Designing an antibody against a bacterial four-helix bundle protein

The antibody Fv covers a patch of helices and loops on its target, a bacterial four-helix bundle protein, where charged side chains lie among aromatic and aliphatic ones. Every structure here, and every rise or fall in binding, is a computational estimate rather than a measurement.

Target: MAGLSELEIYKIAVDLSENGWIIYEGLPKTHKYHIGDQVLRSLDSIAANIAEGYGRYHYKDSLRFYYNARGSLWEAKFWIETLNKRNLIIKDFYNPTLQMIEKEGVKLNNFINSIKRIL

Starting antibody: VH: QVQLVESGGGVVRPGRSLRLSCAASGFTDKHTLDNWVRQAPGKGLEWVAYIVRVQLFKYYRDSVKGRFTISRDDSKNTLYLQMNSLRTEDTAVYYCARDAPPDRGDKSQRPAMDVWGLGTTVTVSS VL: DIVMTQSPLSLSVTPGEPASISCRSSQSLLTGDIINLLDWYLQKPGHSPQLLIYLASNRASGVPDRFSGSGSGTEYTLKISRVEAEDVGVYYCMQMHGEPYTFGQGTKLEIK

Co-folded model of the target and the binder:
């Protein structure tokens, strides 16, 4: 079985989590403790849910966490777009993060479908 | 640990300019926010401006907006305050102050302005 | 601008006795329903300000446990359980809820 760290959806999710920290760190203090916390939590949750799904014994149990990861990905997209609307993120962070979210969405859907096919 | 040392203060006439510098000694750190705070003789503390290190968001108090510019040179770990069109009301000791480095493991425990410089004196008089 | 009002402005305390300083804001400093964006500073005579308490209730590194902060919303308190000679100076609260950041007027603490 391939290790978690070699799984492409997990690698992208970890990179999203690291981008989340950089974005959070760059926010003015007045914005960190609300919108900043929501951005960081949703980005971190993608990788956390993939890791938990990977650790489950049964594929049915794993799918629940992979669905949760997908939910977190959509939430993260909302918060990243909200930062942009509020002029709280510059293009150098915004564009790459959205690009990674789109890529992760495709790969996570494919991964979920591959699990469903063996059930 | 990290020490902050301001320089560039002096005595000038109204309408002139000064540039304050705040050099950090010690190891390079990743503070996210730098402040200038001033104190007029015999008066209380007054916040002047801050710059967010990442993304470079800047904010100024209204009385200095358009006259003062805060900036940072990360390669020199140095904070600047360019002060133009100085007024007698700008007479103060100017401190730089830096927020503690962020701790990713515990974001709820973030000290603010826990490192202060020694101050540099700006006197604006005719 | 958020106005910060300290009380008292001057305080004279016998060594070993408690002291209490109030700080009131013109609007709530509560952010995200849990975080109070208020700090306390001490400026000892002839020195730069130093952080005592951050986010209303957290002691900064090296600050003795006789210092404590409390409060929420618009009302905040700094307490010294047992005043010592080294506690002399001017105490400031500062809000970071909104720009510009603003300080209280300061409270001068002296020993009787």
């Amino acid at each position: 079985m391939a290790g978690l760290s070699e799984l492409e959806i997990y690698k992208i999710a970890v990179d999203l989590s690291e981008n989340g920290w950089i974005i959070y760190e760059g926010l003015p203090k007045t914005h960190k403790y609300h919108i900043g916390d929501q951005v960081l939590r949703s980005l971190d949750s993608i990788a956390a849910n993939i890791a938990e799904g990977y650790g489950r014994y049964h594929y049915k149990d794993s799918l629940r966490f992979y669905y949760n990861a997908r939910g977190s990905l959509w939430e993260a997209k909302f918060w990243i777009e909200t930062l942009n609307k509020r002029n709280l993120i510059i293009k150098d962070f915004y564009n790459p993060t959205l690009q990674m979210i789109e890529k992760e969405g495709v790969k996570l859907n494919n991964f979920i479908n591959s699990i469903k096919r063996i059930l | 640990q990290v020490q902050l040392v301001e320089s560039g203060g002096g005595v000038v006439r109204p309408g002139r300019s000064l540039r304050l510098s705040c050099a950090a000694s010690g190891f390079t750190d990743k503070h996210t926010l730098d402040n200038w705070v001033r104190q007029a003789p015999g008066k209380g503390l007054e916040w002047v401006a801050y710059i967010v290190r990442v993304q470079l968001f800047k904010y100024y108090r209204d009385s200095v907006k358009g006259r003062f510019t805060i900036s940072r040179d990360d390669s020199k770990n140095t904070l600047y305050l360019q002060m133009n069109s100085l007024r007698t009301e700008d007479t103060a000791v100017y401190y730089c102050a830096r927020d503690a480095p962020p701790d990713r493991g515990d974001k709820s425990q973030r000290p603010a302005m826990d490192v202060w410089g020694l101050g540099t004196t700006v006197t604006v008089s005719s | 601008d958020i106005v910060m009002t300290q009380s008292p402005l001057s305080l004279s305390v016998t060594p070993g006795e408690p002291a209490s300083i109030s700080c009131r804001s013109s609007q709530s400093l509560l952010t995200g329903d849990i975080i109070n964006l208020l700090d306390w500073y001490l400026q000892k005579p002839g020195h730069s300000p130093q952080l005592l308490i951050y986010l209303a209730s957290n002691r900064a590194s090296g600050v003795p446990d006789r210092f404590s902060g409390s409060g929420s919303g618009t009302e905040y308190t700094l307490k010294i359980s047992r005043v010592e000679a080294e506690d002399v100076g001017v105490y400031y609260c500062m809000q970071m809820h909104g720009e510009p950041y603003t300080f209280g007027q300061g409270t001068k603490l002296e020993i009787k």

Numbering is sequential along each chain. Each candidate is made from, and compared with, the incumbent, the best design so far.

1. Q: With budget only for improvements, does heavy-chain V to N at position 52, V to Y at 54 and K to P at 107 qualify? A: It doesn't; predicted binding falls. Both valines rest against target G26, with V52 also meeting P28 and V54 meeting F93; the lysine lies against target W21, Y24 and L40. Disturbed nonpolar packing is plausible, but the candidate cannot be placed reliably, and no replacement can be singled out.

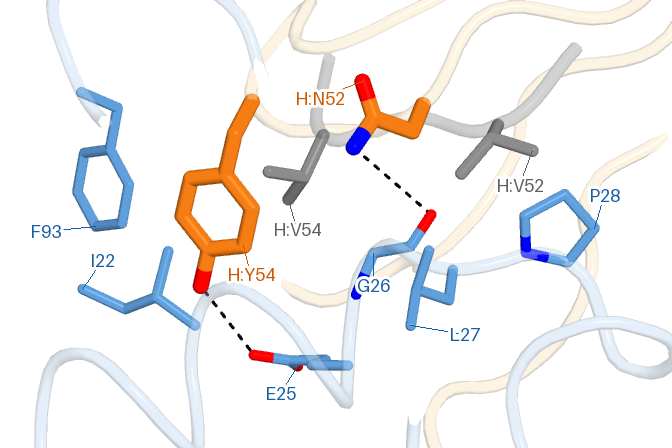
Heavy-chain V52 to N and V54 to Y near target G26, P28 and F93, with old side chains gray, new ones orange and target residues blue. The close-ups each come from a single predicted structure, whose polar contacts are dashed; the text counts only contacts that most of the models share.

2. Q: Are heavy-chain K to S at position 30, R to P at 104 and R to K at 110 predicted to strengthen or weaken binding? A: To weaken it. Heavy-chain R104 forms salt bridges with target E18 and D44, hydrogen-bonds to S17 and leans on W21, while the other positions only graze the target. The new arrangement is uncertain, but proline cannot supply that polar network.

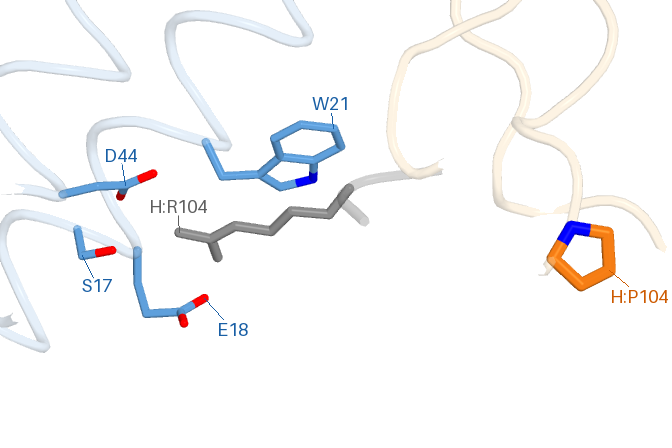
Heavy-chain R104 to P, overlaid on the incumbent's pose, with target S17, E18, W21 and D44.

3. Q: Do heavy-chain Y to G at position 50 and P to A at 102, with light-chain L to Y at 55, hurt binding? A: Yes, badly, the prediction says. Heavy-chain Y50 covers target P28, and heavy-chain P102 meets W21 and E25; the leucine just brushes target Y33. No dependable structure emerges, though the smaller side chains probably sacrifice packing.

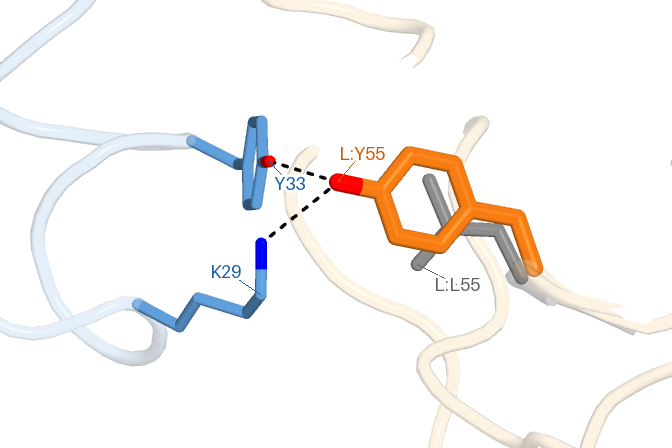
Light-chain L55 to Y beside target K29 and Y33.

4. Q: Is the antibody a worse binder after heavy-chain R to E at position 104? A: Yes, it is predicted to bind worse. Its placement is unresolved, but a negative charge where arginine pairs with target E18 and D44 would likely turn attraction into repulsion.

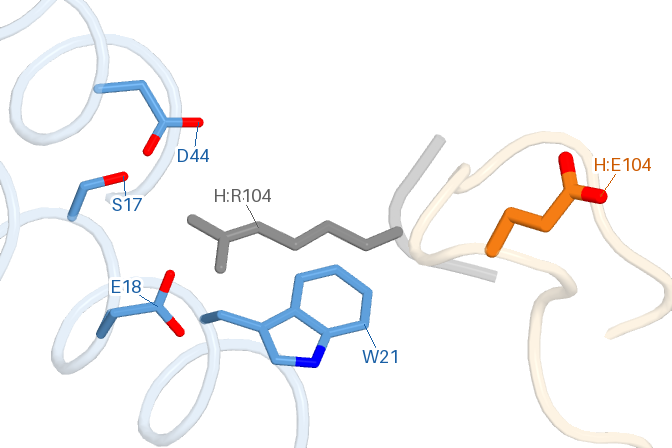
Heavy-chain R104 to E, overlaid on the incumbent's pose, near target E18 and D44.

5. Q: Does light-chain M to T at position 96 strengthen or weaken the complex? A: It strengthens the modelled complex. Methionine presses against target K29, whereas the shorter, polar threonine only skims K29 and T30. Heavy-chain K107 also loses its packing with target W21 and L40. These contacts do not explain the gain. The candidate becomes the incumbent.

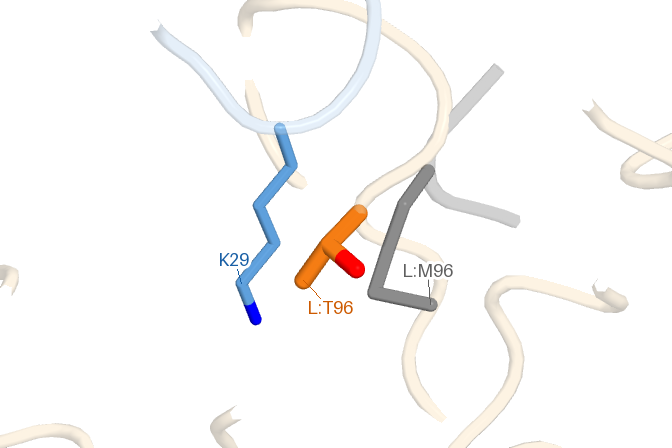
Light-chain M96 to T beside target K29.

6. Q: Would heavy-chain R to D at position 104, with light-chain G to R at 32 and L to H at 37, bind weaker or stronger? A: Much weaker, by prediction, with no trustworthy geometry. Aspartate would face the target's acidic E18 and D44, and histidine may upset the leucine's fit against target K29 and Y33. The glycine makes little contact.

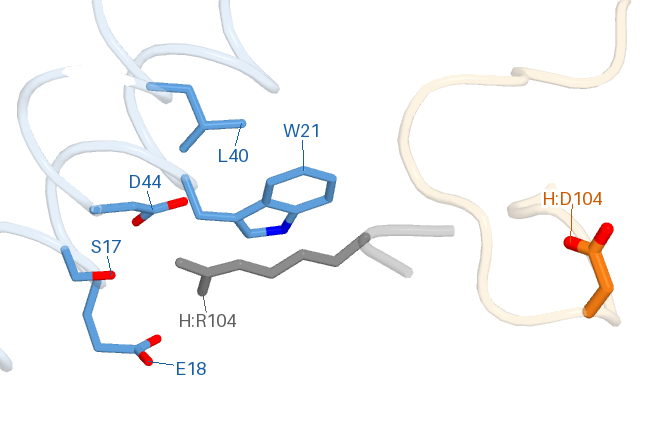
Heavy-chain R104 to D, overlaid on the incumbent's pose, near target E18, W21 and D44.

7. Q: Do heavy-chain F to T at position 57 and Y to E at 59, with light-chain T to S at 96, qualify for an improvements-only budget? A: They don't; computed binding drops sharply. The phenylalanine spans target P28, N87 and L88, while the other two residues touch only lightly. Losing its ring is a plausible cause, although the new contacts are unknown.

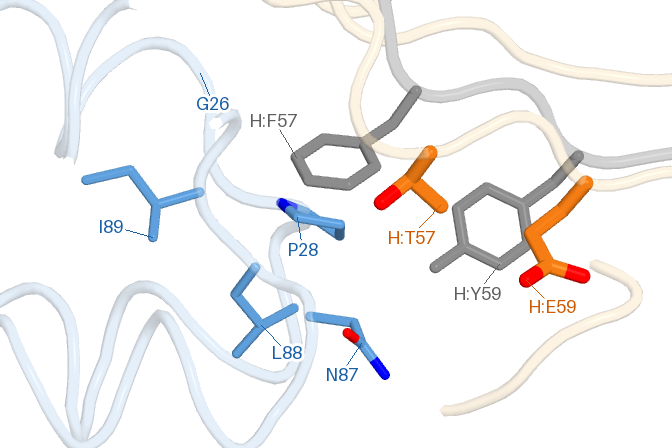
Heavy-chain F57 to T and Y59 to E near target P28, N87 and L88.

8. Q: Is heavy-chain R to K at position 104 predicted to strengthen or weaken binding? A: To weaken it. Lysine keeps the charge but yields no settled pose. Arginine's flat, branched tip is probably needed to engage target S17, E18 and D44 together.

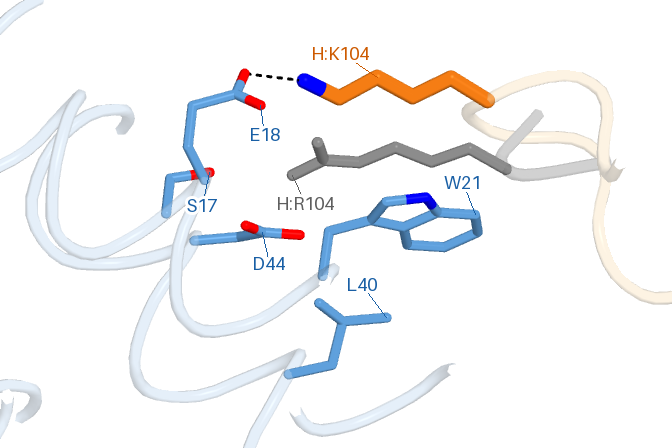
Heavy-chain R104 to K among target S17, E18, W21 and D44.

9. Q: Do heavy-chain V to Y at position 54 and F to Q at 57, with light-chain T to V at 31 and H to Y at 97, hurt binding? A: Yes, expected binding suffers. Glutamine may cover target P28 and L88 less well than phenylalanine. The valine's contacts with target G26 and F93, and the threonine's with Y33, are also at stake. Without a reliable structure, the cause stays open.

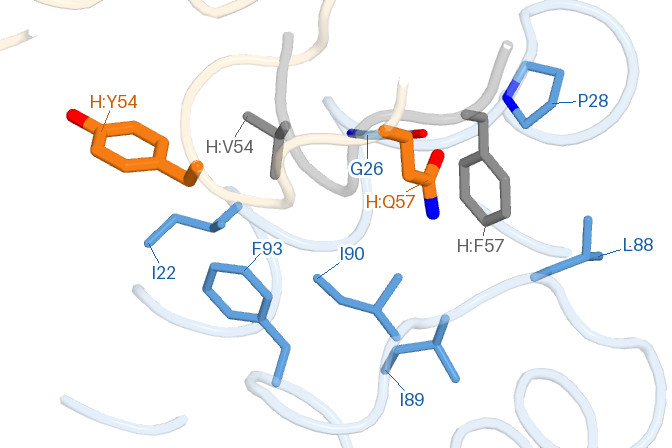
Heavy-chain V54 to Y and F57 to Q near target P28, L88 and F93.

10. Q: Is binding worse after heavy-chain Y to G at position 50, V to S at 54 and P to Y at 102? A: Yes, far worse as modelled. In the incumbent, the tyrosine grazes target P28, the valine meets G26 and F93, and the proline rests on W21. The candidate's placement is uncertain; as in candidate 3, altering heavy-chain positions 50 and 102 together may spoil the fit.

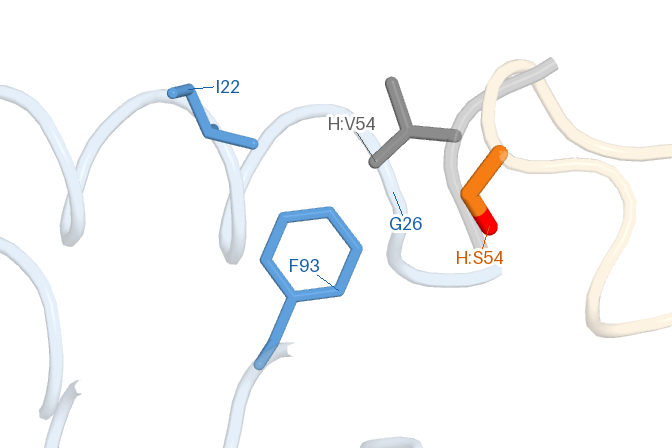
Heavy-chain V54 to S, overlaid on the incumbent's pose, with target I22, G26 and F93.

11. Q: Do heavy-chain R to K at position 53, F to M at 57, R to L at 104 and K to I at 107 strengthen or weaken the complex? A: They greatly weaken the predicted complex, leaving its geometry unclear. Leucine cannot reproduce heavy-chain R104's salt bridges, nor isoleucine the one that K107 now makes with target D37. Methionine also removes the ring over target P28. Any of these could contribute.

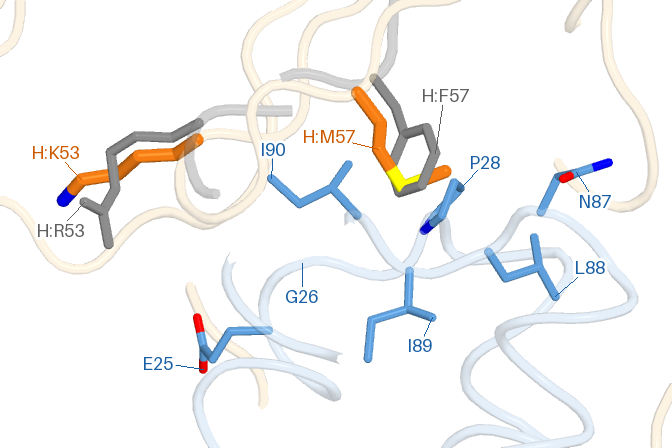
Heavy-chain R53 to K and F57 to M near target E25, P28 and L88.

12. Q: Would heavy-chain R to A at position 53, V to T at 54, K to P at 107 and S to H at 108 bind weaker or stronger? A: Stronger, by prediction. Proline gives up the salt bridge to target D37 but nestles against W21 and Y24. Where serine has no steady contact, histidine meets target Y33 and hydrogen-bonds to D37, perhaps compensating. Alanine stays peripheral, and threonine keeps the packing with target F93 but not G26. All four replacements carry forward and share the credit.

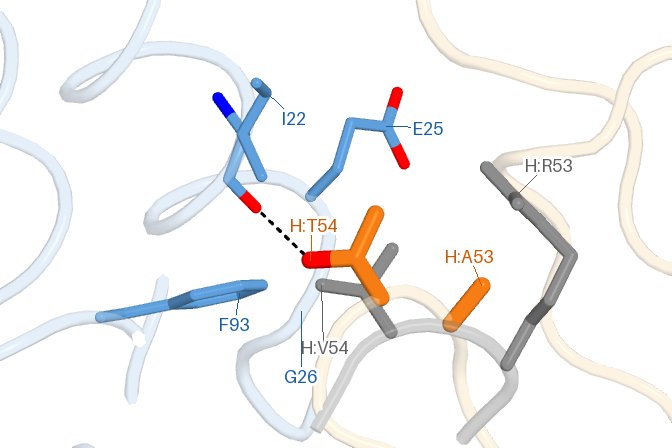
Heavy-chain R53 to A and V54 to T near target E25, G26 and F93.

13. Q: If only improvements get funded, do heavy-chain A to Y at position 53, R to F at 104 and R to Q at 110, with light-chain T to D at 31, qualify? A: No; predicted binding plunges. Phenylalanine cannot pair with target E18 and D44, and aspartate may disturb the threonine's seat on target Y33 and H34. No firm structure confirms either inference.

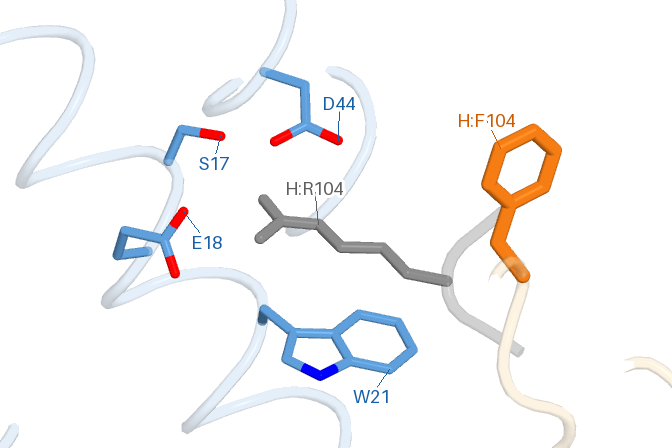
Heavy-chain R104 to F, overlaid on the incumbent's pose, near target E18, W21 and D44.

14. Q: Are heavy-chain L to Q at position 33, T to R at 54 and D to S at 103 predicted to strengthen or weaken binding? A: To strengthen it greatly. Glutamine hydrogen-bonds to the backbone of target K29, which leucine scarcely reaches. Arginine trades threonine's contact with target F93 for packing along I22, E25 and G26 and a salt bridge to E25. Serine, like aspartate, merely brushes target W21. Elsewhere, heavy-chain Q55 gains contact with target G26, and heavy-chain F57 with I89. Together these gains seem to outweigh heavy-chain D29 approaching the like-charged target E25, and light-chain H97 losing a backbone hydrogen bond to target T30. All three replacements are kept.

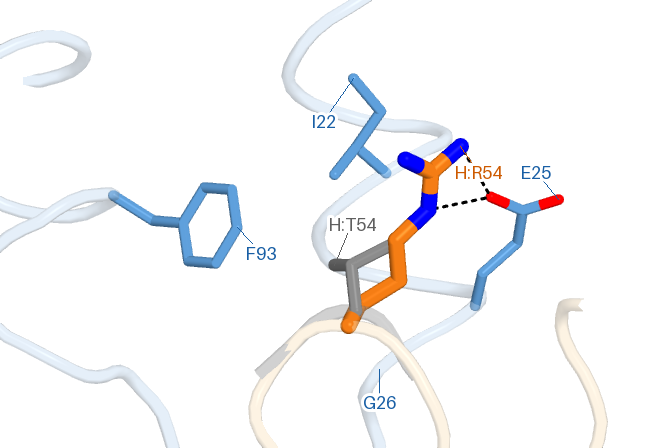
Heavy-chain T54 to R with target I22, E25, G26 and F93.

Candidate 14 is the best design, predicted to bind far better than the start: VH: QVQLVESGGGVVRPGRSLRLSCAASGFTDKHTQDNWVRQAPGKGLEWVAYIVARQLFKYYRDSVKGRFTISRDDSKNTLYLQMNSLRTEDTAVYYCARDAPPSRGDPHQRPAMDVWGLGTTVTVSS VL: DIVMTQSPLSLSVTPGEPASISCRSSQSLLTGDIINLLDWYLQKPGHSPQLLIYLASNRASGVPDRFSGSGSGTEYTLKISRVEAEDVGVYYCMQTHGEPYTFGQGTKLEIK

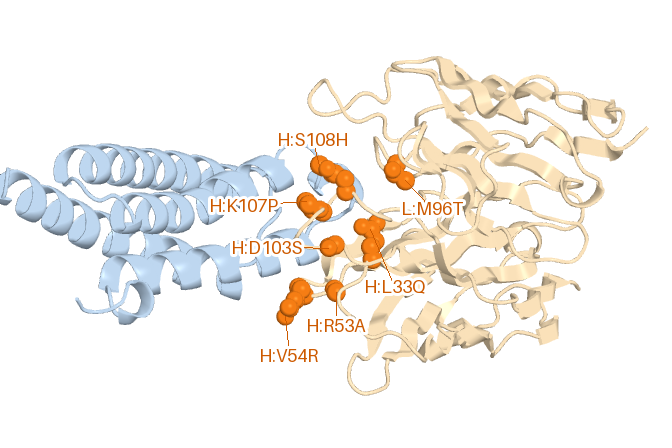
The final complex, with the target pale blue, the antibody pale orange and side chains that differ from the start as orange spheres.

The predictions favor arginine at heavy-chain 104, facing target S17, E18, W21 and D44; even lysine falls short. They favor keeping rings at heavy-chain Y50 and F57 around target P28, heavy-chain P102 on W21, and light-chain T31 and L37 against Y33, although these were changed only in combinations.

Threonine is favored over methionine at light-chain 96. Within their groups, so are heavy-chain P107 against target W21 and Y24, and polar heavy-chain partners for the target: Q33 for the K29 backbone, R54 for E25 and H108 for D37. The predictions argue against placing an acid near target E18 and D44, or stripping the aromatic cover from target P28.